# Designing a minibinder against a Haemophilus influenzae transposase

The target is a putative REP-associated tyrosine transposase from Haemophilus influenzae.

Target sequence: MSNYRRDFTKGGLYFFTIVLQDRTKSYLTDYINEFRSAYKQTCEHYPFETVAICILPDHIHLLMQLPENDDNYAIRIAYLKTQFTRQLPKECRQFNKNRQKYRESGIWQRRFWEHLIRDDKDLANHLDYIYYNPVKHGYVEVVKDWPYSSFHRDVKAEIYPEDWGGNPDLKIKGDI

The binder has 63 residues and presents two helices to the target.

Starting sequence: MSIGEEHLAYLERRFREALRAFVEAVASGEASEDEVRQRAVELIQAADDLEEWEELLERQRRQ

Folding the sequences together gives this model.
Amino acid sequence: MSNYRRDFTKGGLYFFTIVLQDRTKSYLTDYINEFRSAYKQTCEHYPFETVAICILPDHIHLLMQLPENDDNYAIRIAYLKTQFTRQLPKECRQFNKNRQKYRESGIWQRRFWEHLIRDDKDLANHLDYIYYNPVKHGYVEVVKDWPYSSFHRDVKAEIYPEDWGGNPDLKIKGDI
Amino acid sequence: MSIGEEHLAYLERRFREALRAFVEAVASGEASEDEVRQRAVELIQAADDLEEWEELLERQRRQ
């Protein structure tokens, strides 16, 4: 299964973890249609290739291949965040008095984890981490049961077996 | 107009509307403390998003 090969010399292949400010909320899956629309708009306006994605209730793991002449991942992530947020009901954006800082009342954490993928082994480890993540967090018992990831696309492409059991002991930096 | 400029215009409008709403809430004398706080949160968030986008567009122009 490790024959997934890429040209790492182009605009860069990055791993991101992008997280809701309030980790007790499930906005990403509750509003999955709005997220998919925001994601599509972002890719149309600031093109990139989705190597892998997993959408959890409170965070996203994303492997993004940047175009050769445009490696600006920050503008892509900022645009995505705003296009999603503007589609949410106003009730989601209300001030939470339990927070002591007003700047921490937004939908998203301002910072996100980013890691430039170095080689095929690094890529394989991050793919495995991304697809196992819903099982790791206890949302499903088996990887194939999570509907909000690119796993099924990669099964169809024969990159993963459908009954892939995961790599539960795998650790990466930026784990949450 | 580029997509970056269109989005900047959106964020500027959002900032101006949030600022106006905050000032009106304070000046009216009729807004609750909770309402004033909500307008302040919205204003700070609008300002932060606008500032972030301005910085991102500036970096893009230098490439």
């Amino acid at each position: 299964m490790s024959n997934y090969r890429r040209d790492f010399t182009k605009g860069g292949l990055y791993f991101f973890t992008i997280v809701l400010q309030d980790r007790t909320k499930s906005y990403l899956t509750d509003y999955i249609n709005e997220f998919r629309s925001a994601y599509k708009q972002t890719c149309e306006h600031y093109p990139f290739e989705t190597v892998a994605i997993c959408i959890l209730p409170d965070h996203i793991h994303l492997l993004m291949q940047l175009p050769e002449n445009d490696d600006n991942y920050a503008i892509r992530i900022a645009y995505l965040k705003t296009q999603f947020t503007r589609q949410l009901p106003k009730e989601c954006r209300q001030f939470n008095k339990n927070r002591q800082k007003y700047r921490e009342s937004g939908i998203w954490q301002r910072r996100f984890w980013e890691h430039l993928i170095r080689d095929d082994k690094d890529l394989a480890n991050h793919l495995d981490y991304i697809y196992y993540n819903p099982v790791k967090h206890g949302y499903v018992e088996v990887v194939k049961d999570w509907p909000y990831s690119s796993f099924h696309r990669d099964v169809k492409a024969e990159i993963y077996p459908e009954d892939w059991g995961g790599n539960p002991d795998l650790k990466i930096k930026g784990d949450i | 107009m580029s997509i970056g400029e269109e989005h900047l215009a959106y964020l500027e409008r959002r900032f101006r509307e949030a600022l106006r709403a905050f000032v009106e809430a304070v000046a009216s004398g009729e807004a609750s403390e909770d309402e004033v706080r909500q307008r302040a949160v919205e204003l700070i968030q609008a300002a932060d998003d606008l500032e972030e986008w301005e910085e991102l567009l500036e970096r893009q122009r230098r490439q």

The target site centres on a largely hydrophobic patch formed by Y46 and the helical residues I75, A78 and Y79. Target loops extend it with F8, D71 and N72 in one direction and with F95, Y102 and the basic R93, K97, R103 and R110 in another.

Initially, binder helix 1 meets the target through I3, H7 and Y10. Helix 2 lays W53 on the central patch and pairs acidic side chains with the basic loops. All structures and binding outcomes here come from computation rather than measurement.

## Step 1: G4D/I44L/Q45D

Is the G4D/I44L/Q45D variant predicted to strengthen or weaken binding?

Prediction: It is expected to strengthen it. Binder D4 hydrogen-bonds to target Y46, which glycine only grazed, and L44 rests on target Y102 as isoleucine did. D45 gives up a hydrogen bond to the target S105 backbone but puts a negative charge near target R110. Their separate contributions are unknown, and all three mutations carry forward.

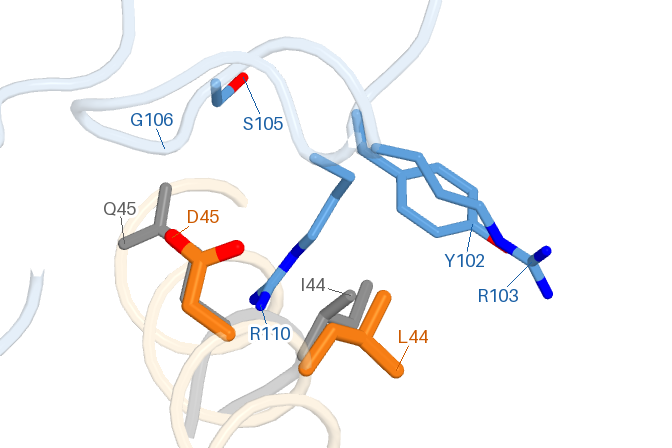
Q45D and I44L near target Y102, S105 and R110, with old side chains gray, new ones orange and target residues blue. Here and below, any dashes link polar atoms that lie close in one sampled model; the text follows the consensus of the predictions, so the two can differ.

## Step 2: Q38E/V41E/R59K

Is Q38E/V41E/R59K a neutral change as far as binding goes?

Prediction: No, it is modelled as detrimental and is dropped. Binder Q38 hydrogen-bonds to the backbone of target R93 and F95; glutamate, lacking an amide donor, loses those bonds. E41 trades packing on target F95 and Y102 for a hydrogen bond to S105. K59 keeps the salt bridge to target D71 but shifts from F8 to N72.

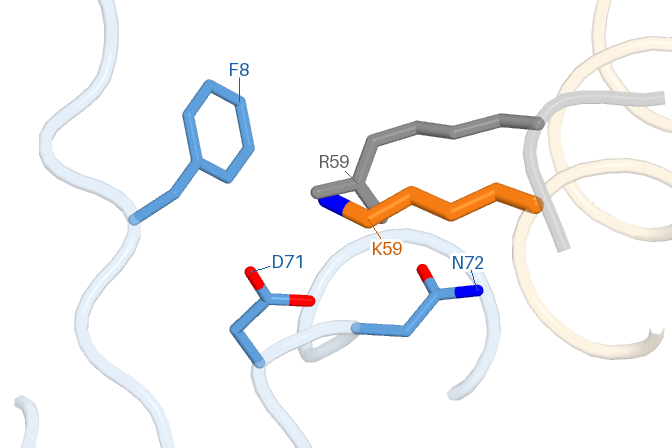
R59K beside target F8, D71 and N72.

## Step 3: Y10W/R59E/Q60F

Would Y10W/R59E/Q60F outcompete the best design so far?

Prediction: No, plausibly it would lose, so it is set aside. Binder W10 retains contact with target T82 and R86, while F60 adds packing against target Y46, N72 and I75. E59, however, loses contact with target F8 and the salt bridge to D71. That charge reversal may outweigh the added packing.

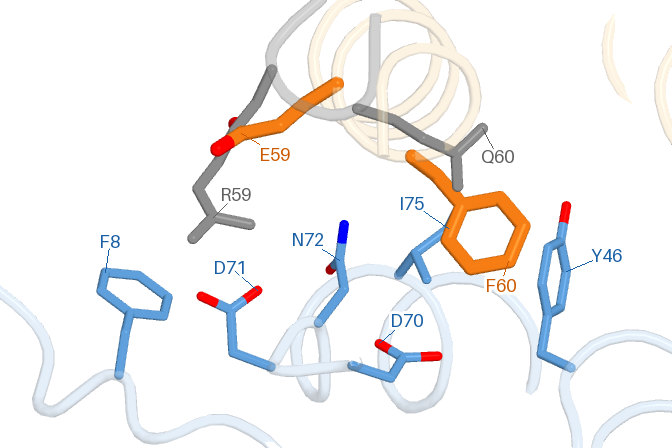
Q60F and R59E among target F8, Y46, D71, N72 and I75.

## Step 4: I3Q/V41W/D48W

Does I3Q/V41W/D48W help or hurt?

Prediction: It probably hurts computed binding and is not kept. Binder Q3 exchanges hydrophobic contact with target Y46 and Y79 for a hydrogen bond to Y79. Both new tryptophans reach target R103, and W48 also leans on target R110, which loses its salt bridge to binder E52. Bulk may be a poor substitute for charge pairing here.

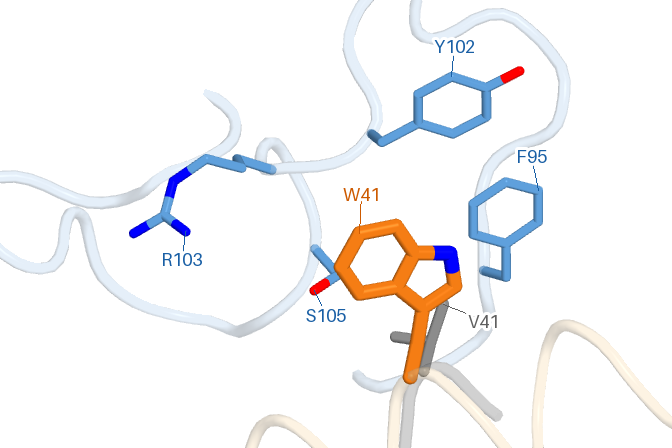
V41W with target F95, Y102, R103 and S105.

## Step 5: Y10Q/D48E/L56Y

Is Y10Q/D48E/L56Y predicted to strengthen or weaken binding?

Prediction: It is expected to weaken it greatly and is discarded. The binder can no longer be placed reliably, so its new contacts are unknown. Previously, Y10 lay against target T82 and R86, and L56 against target A74 and I75. Losing the ring at 10 or crowding position 56 could be responsible.

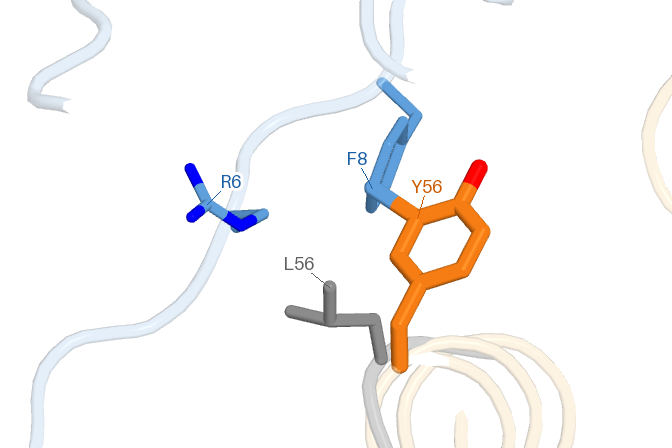
L56Y with target R6 and F8, the old binder overlaid on the new pose.

## Step 6: V41A

Is V41A a neutral change for binding?

Prediction: Yes, computed binding stays about the same, and valine remains for now. Alanine only brushes target F95, Y102 and S105, where valine sat closely, suggesting that this packing contributes little.

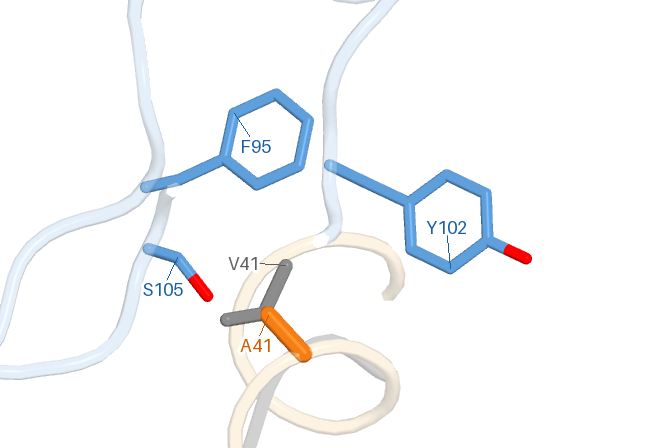
V41A facing target F95, Y102 and S105.

## Step 7: W53N

Would W53N outcompete the best design so far?

Prediction: No, it would be expected to lose by a wide margin, so W53 stays. The tryptophan ring covers target Y46, I75, A78 and Y79, a patch that small, polar asparagine hardly reaches. Binder I3 also loses its packing on those tyrosines. This single mutation points to W53 as a hydrophobic anchor.

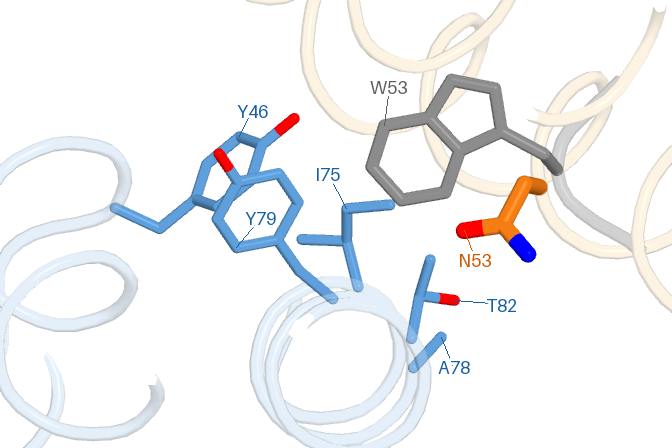
W53N over target Y46, I75, A78, Y79 and T82.

## Step 8: Q38L

Does Q38L help or hurt?

Prediction: It probably hurts modelled binding, and glutamine is retained. Leucine's side chain cannot hydrogen-bond to the backbone of target R93 and F95, and it offers little packing in return. As in step 2, this loop appears to prefer a hydrogen-bond donor.

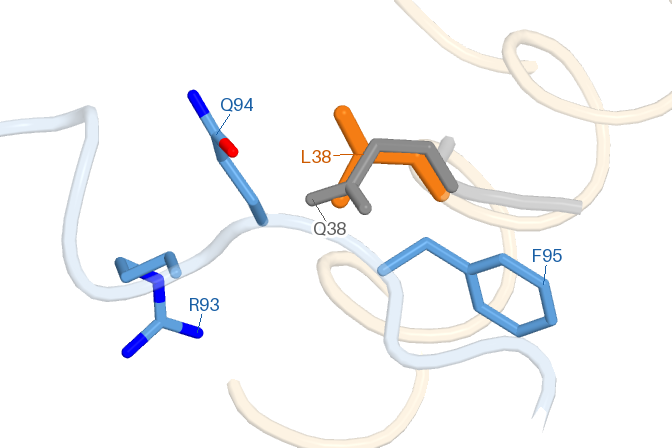
Q38L beside target R93, Q94 and F95.

## Step 9: H7W

Is H7W predicted to strengthen or weaken binding?

Prediction: It is expected to weaken it sharply and is rejected. Binder H7 fits against target Y79 and T82 and hydrogen-bonds to Q83. With tryptophan, no dependable arrangement of the complex emerges, perhaps because the larger ring cannot fit against the target helix.

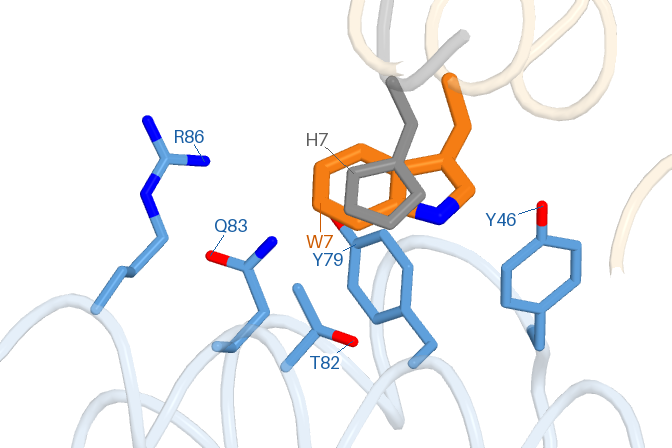
H7W near target Y79, T82 and Q83.

## Step 10: H7Y/Y10E/R37W

Is H7Y/Y10E/R37W neutral as far as binding goes?

Prediction: No, it is modelled as highly detrimental and is dropped. The binder sits differently: Y7 contacts target I75 and Y79, abandoning T82 and Q83, and E10 has no lasting partner. W37 keeps contact with target F95 and adds K90. Disruption of helix 1's fit is a plausible cause, though no mutation is isolated.

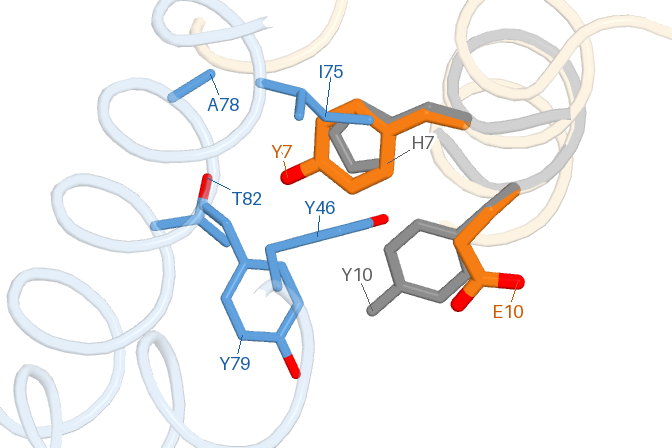
H7Y and Y10E with target I75, Y79 and T82, the old binder overlaid on the new pose.

## Step 11: Y10W/D48E/Q60Y

Would Y10W/D48E/Q60Y outcompete the best design so far?

Prediction: No, plausibly it would lose, and it is not adopted. Binder W10 keeps tyrosine's contacts, E48 gains a salt bridge to target R110, and Y60 settles on target Y46, N72 and I75. Meanwhile, binder I3 loses packing on target Y46 and Y79, and binder R37 on target F95. Step 3 shows similar losses, so W10 or an aromatic at 60 may unsettle the interface.

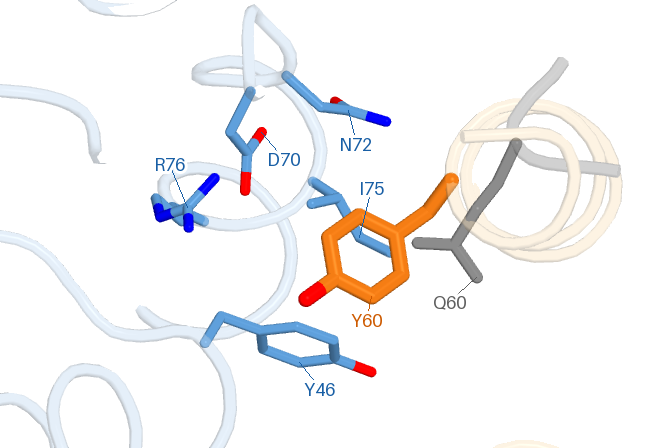
Q60Y against target Y46, N72 and I75.

## Step 12: F15Y/V41A/D48E

Does F15Y/V41A/D48E help or hurt?

Prediction: It helps computed binding, and all three mutations carry forward. One methylene longer than aspartate, binder E48 turns a glancing contact with target R110 into a salt bridge. A41 again loosens contact with target F95, Y102 and S105, and position 15 has no stable target contact before or after. Since V41A alone is neutral, the salt bridge is the likeliest explanation, with its benefit perhaps masked in steps 5 and 11. An indirect effect of F15Y remains possible.

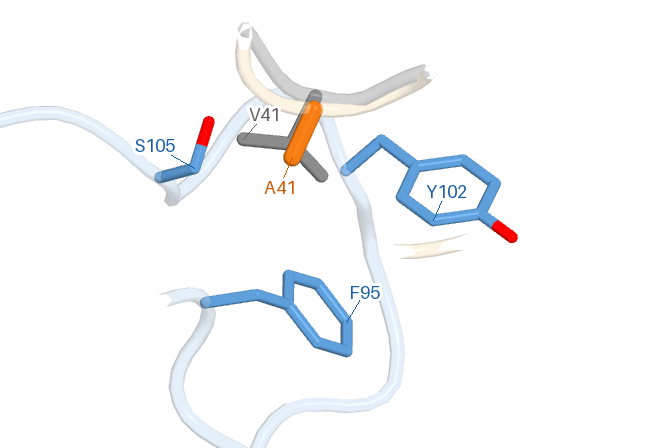
V41A next to target F95, Y102 and S105.

## Step 13: Q38E/A41E/L57I

Is Q38E/A41E/L57I predicted to strengthen or weaken binding?

Prediction: It is expected to weaken it and is set aside. Binder E41 gains a salt bridge to target R103, but E38 loses the hydrogen bond to the target F95 backbone, and binder D45 switches from target R110 to R103. Position 57 skims target I75 either way. As in step 2, the added glutamates seem to cost more than they return.

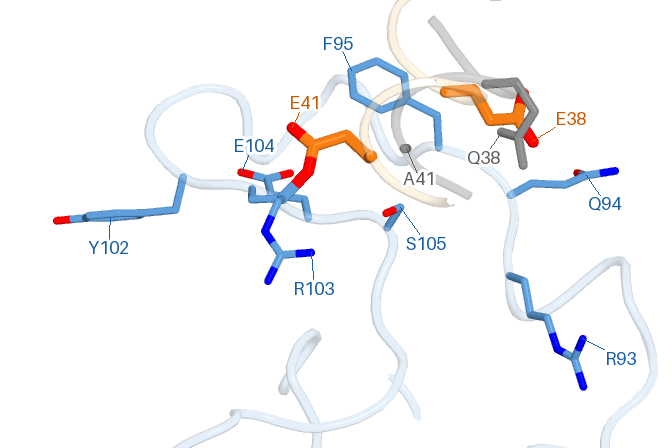
Q38E and A41E with target F95, R103 and S105.

## Step 14: Q38Y/L57I/R59L

Is Q38Y/L57I/R59L a neutral change?

Prediction: Yes, modelled binding is about level, so the best design so far stands. Binder Y38 hydrogen-bonds to the target backbone at R93 instead of F95 and lies along Q94, F95 and S105, consistent with a preference for a donor. L59 loses contact with target F8 and the hydrogen bond to N72, while I57 changes little. Gains and losses may cancel.

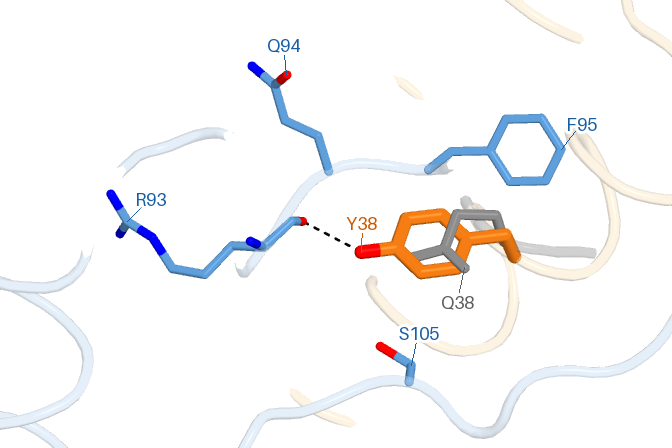
Q38Y with target R93, Q94, F95 and S105, the old binder overlaid on the new pose.

## Step 15: L56A

Would L56A outcompete the best design so far?

Prediction: Yes, plausibly it would, and it is kept. Alanine preserves contact with target A74 and I75, and its backbone gains a hydrogen bond to target N72. Binder Q60 replaces R59 as a hydrogen-bond partner of that asparagine, and binder E52 gains a salt bridge to target K81. The smaller side chain may let helix 2 settle closer, which would also fit the result with tyrosine in step 5.

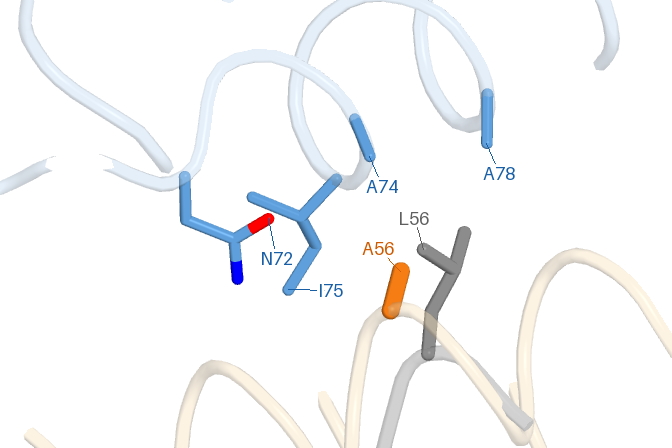
L56A beside target N72, A74, I75 and A78.

## The final design: G4D/F15Y/V41A/I44L/Q45D/D48E/L56A

The overall best design combines steps 1, 12 and 15. It is predicted to bind far better than the start, with a confidently modelled interface.

Final sequence: MSIDEEHLAYLERRYREALRAFVEAVASGEASEDEVRQRAAELLDAAEDLEEWEEALERQRRQ

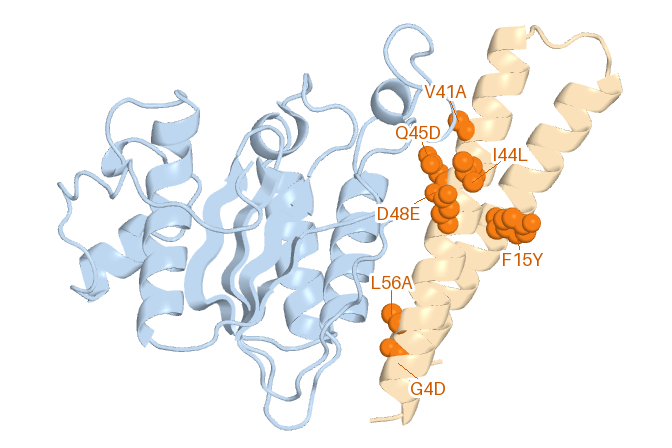
The final complex, with the target pale blue, the binder pale orange and side chains that differ from the start as orange spheres.

## What this target wants from a binder

At the target's central patch, the predictions favor a large aromatic anchor, binder W53, supported by hydrophobic I3, compact H7 and aromatic Y10, with D4 hydrogen-bonding to target Y46. Along the loops, they favor a hydrogen-bond donor at binder position 38 and acids at 45, 48, 49 and 52 around target R110, with glutamate supplying the reach at 48. Near the end of helix 2, they favor a small alanine at 56, while binder R59 pairs with target D71.

The predictions argue most clearly against a small polar residue at binder position 53 or a bulkier ring at 7, and more tentatively against leucine at 38. Paired glutamates at 38 and 41, and W10 with an aromatic at 60, also fare poorly, though only as parts of combined mutations.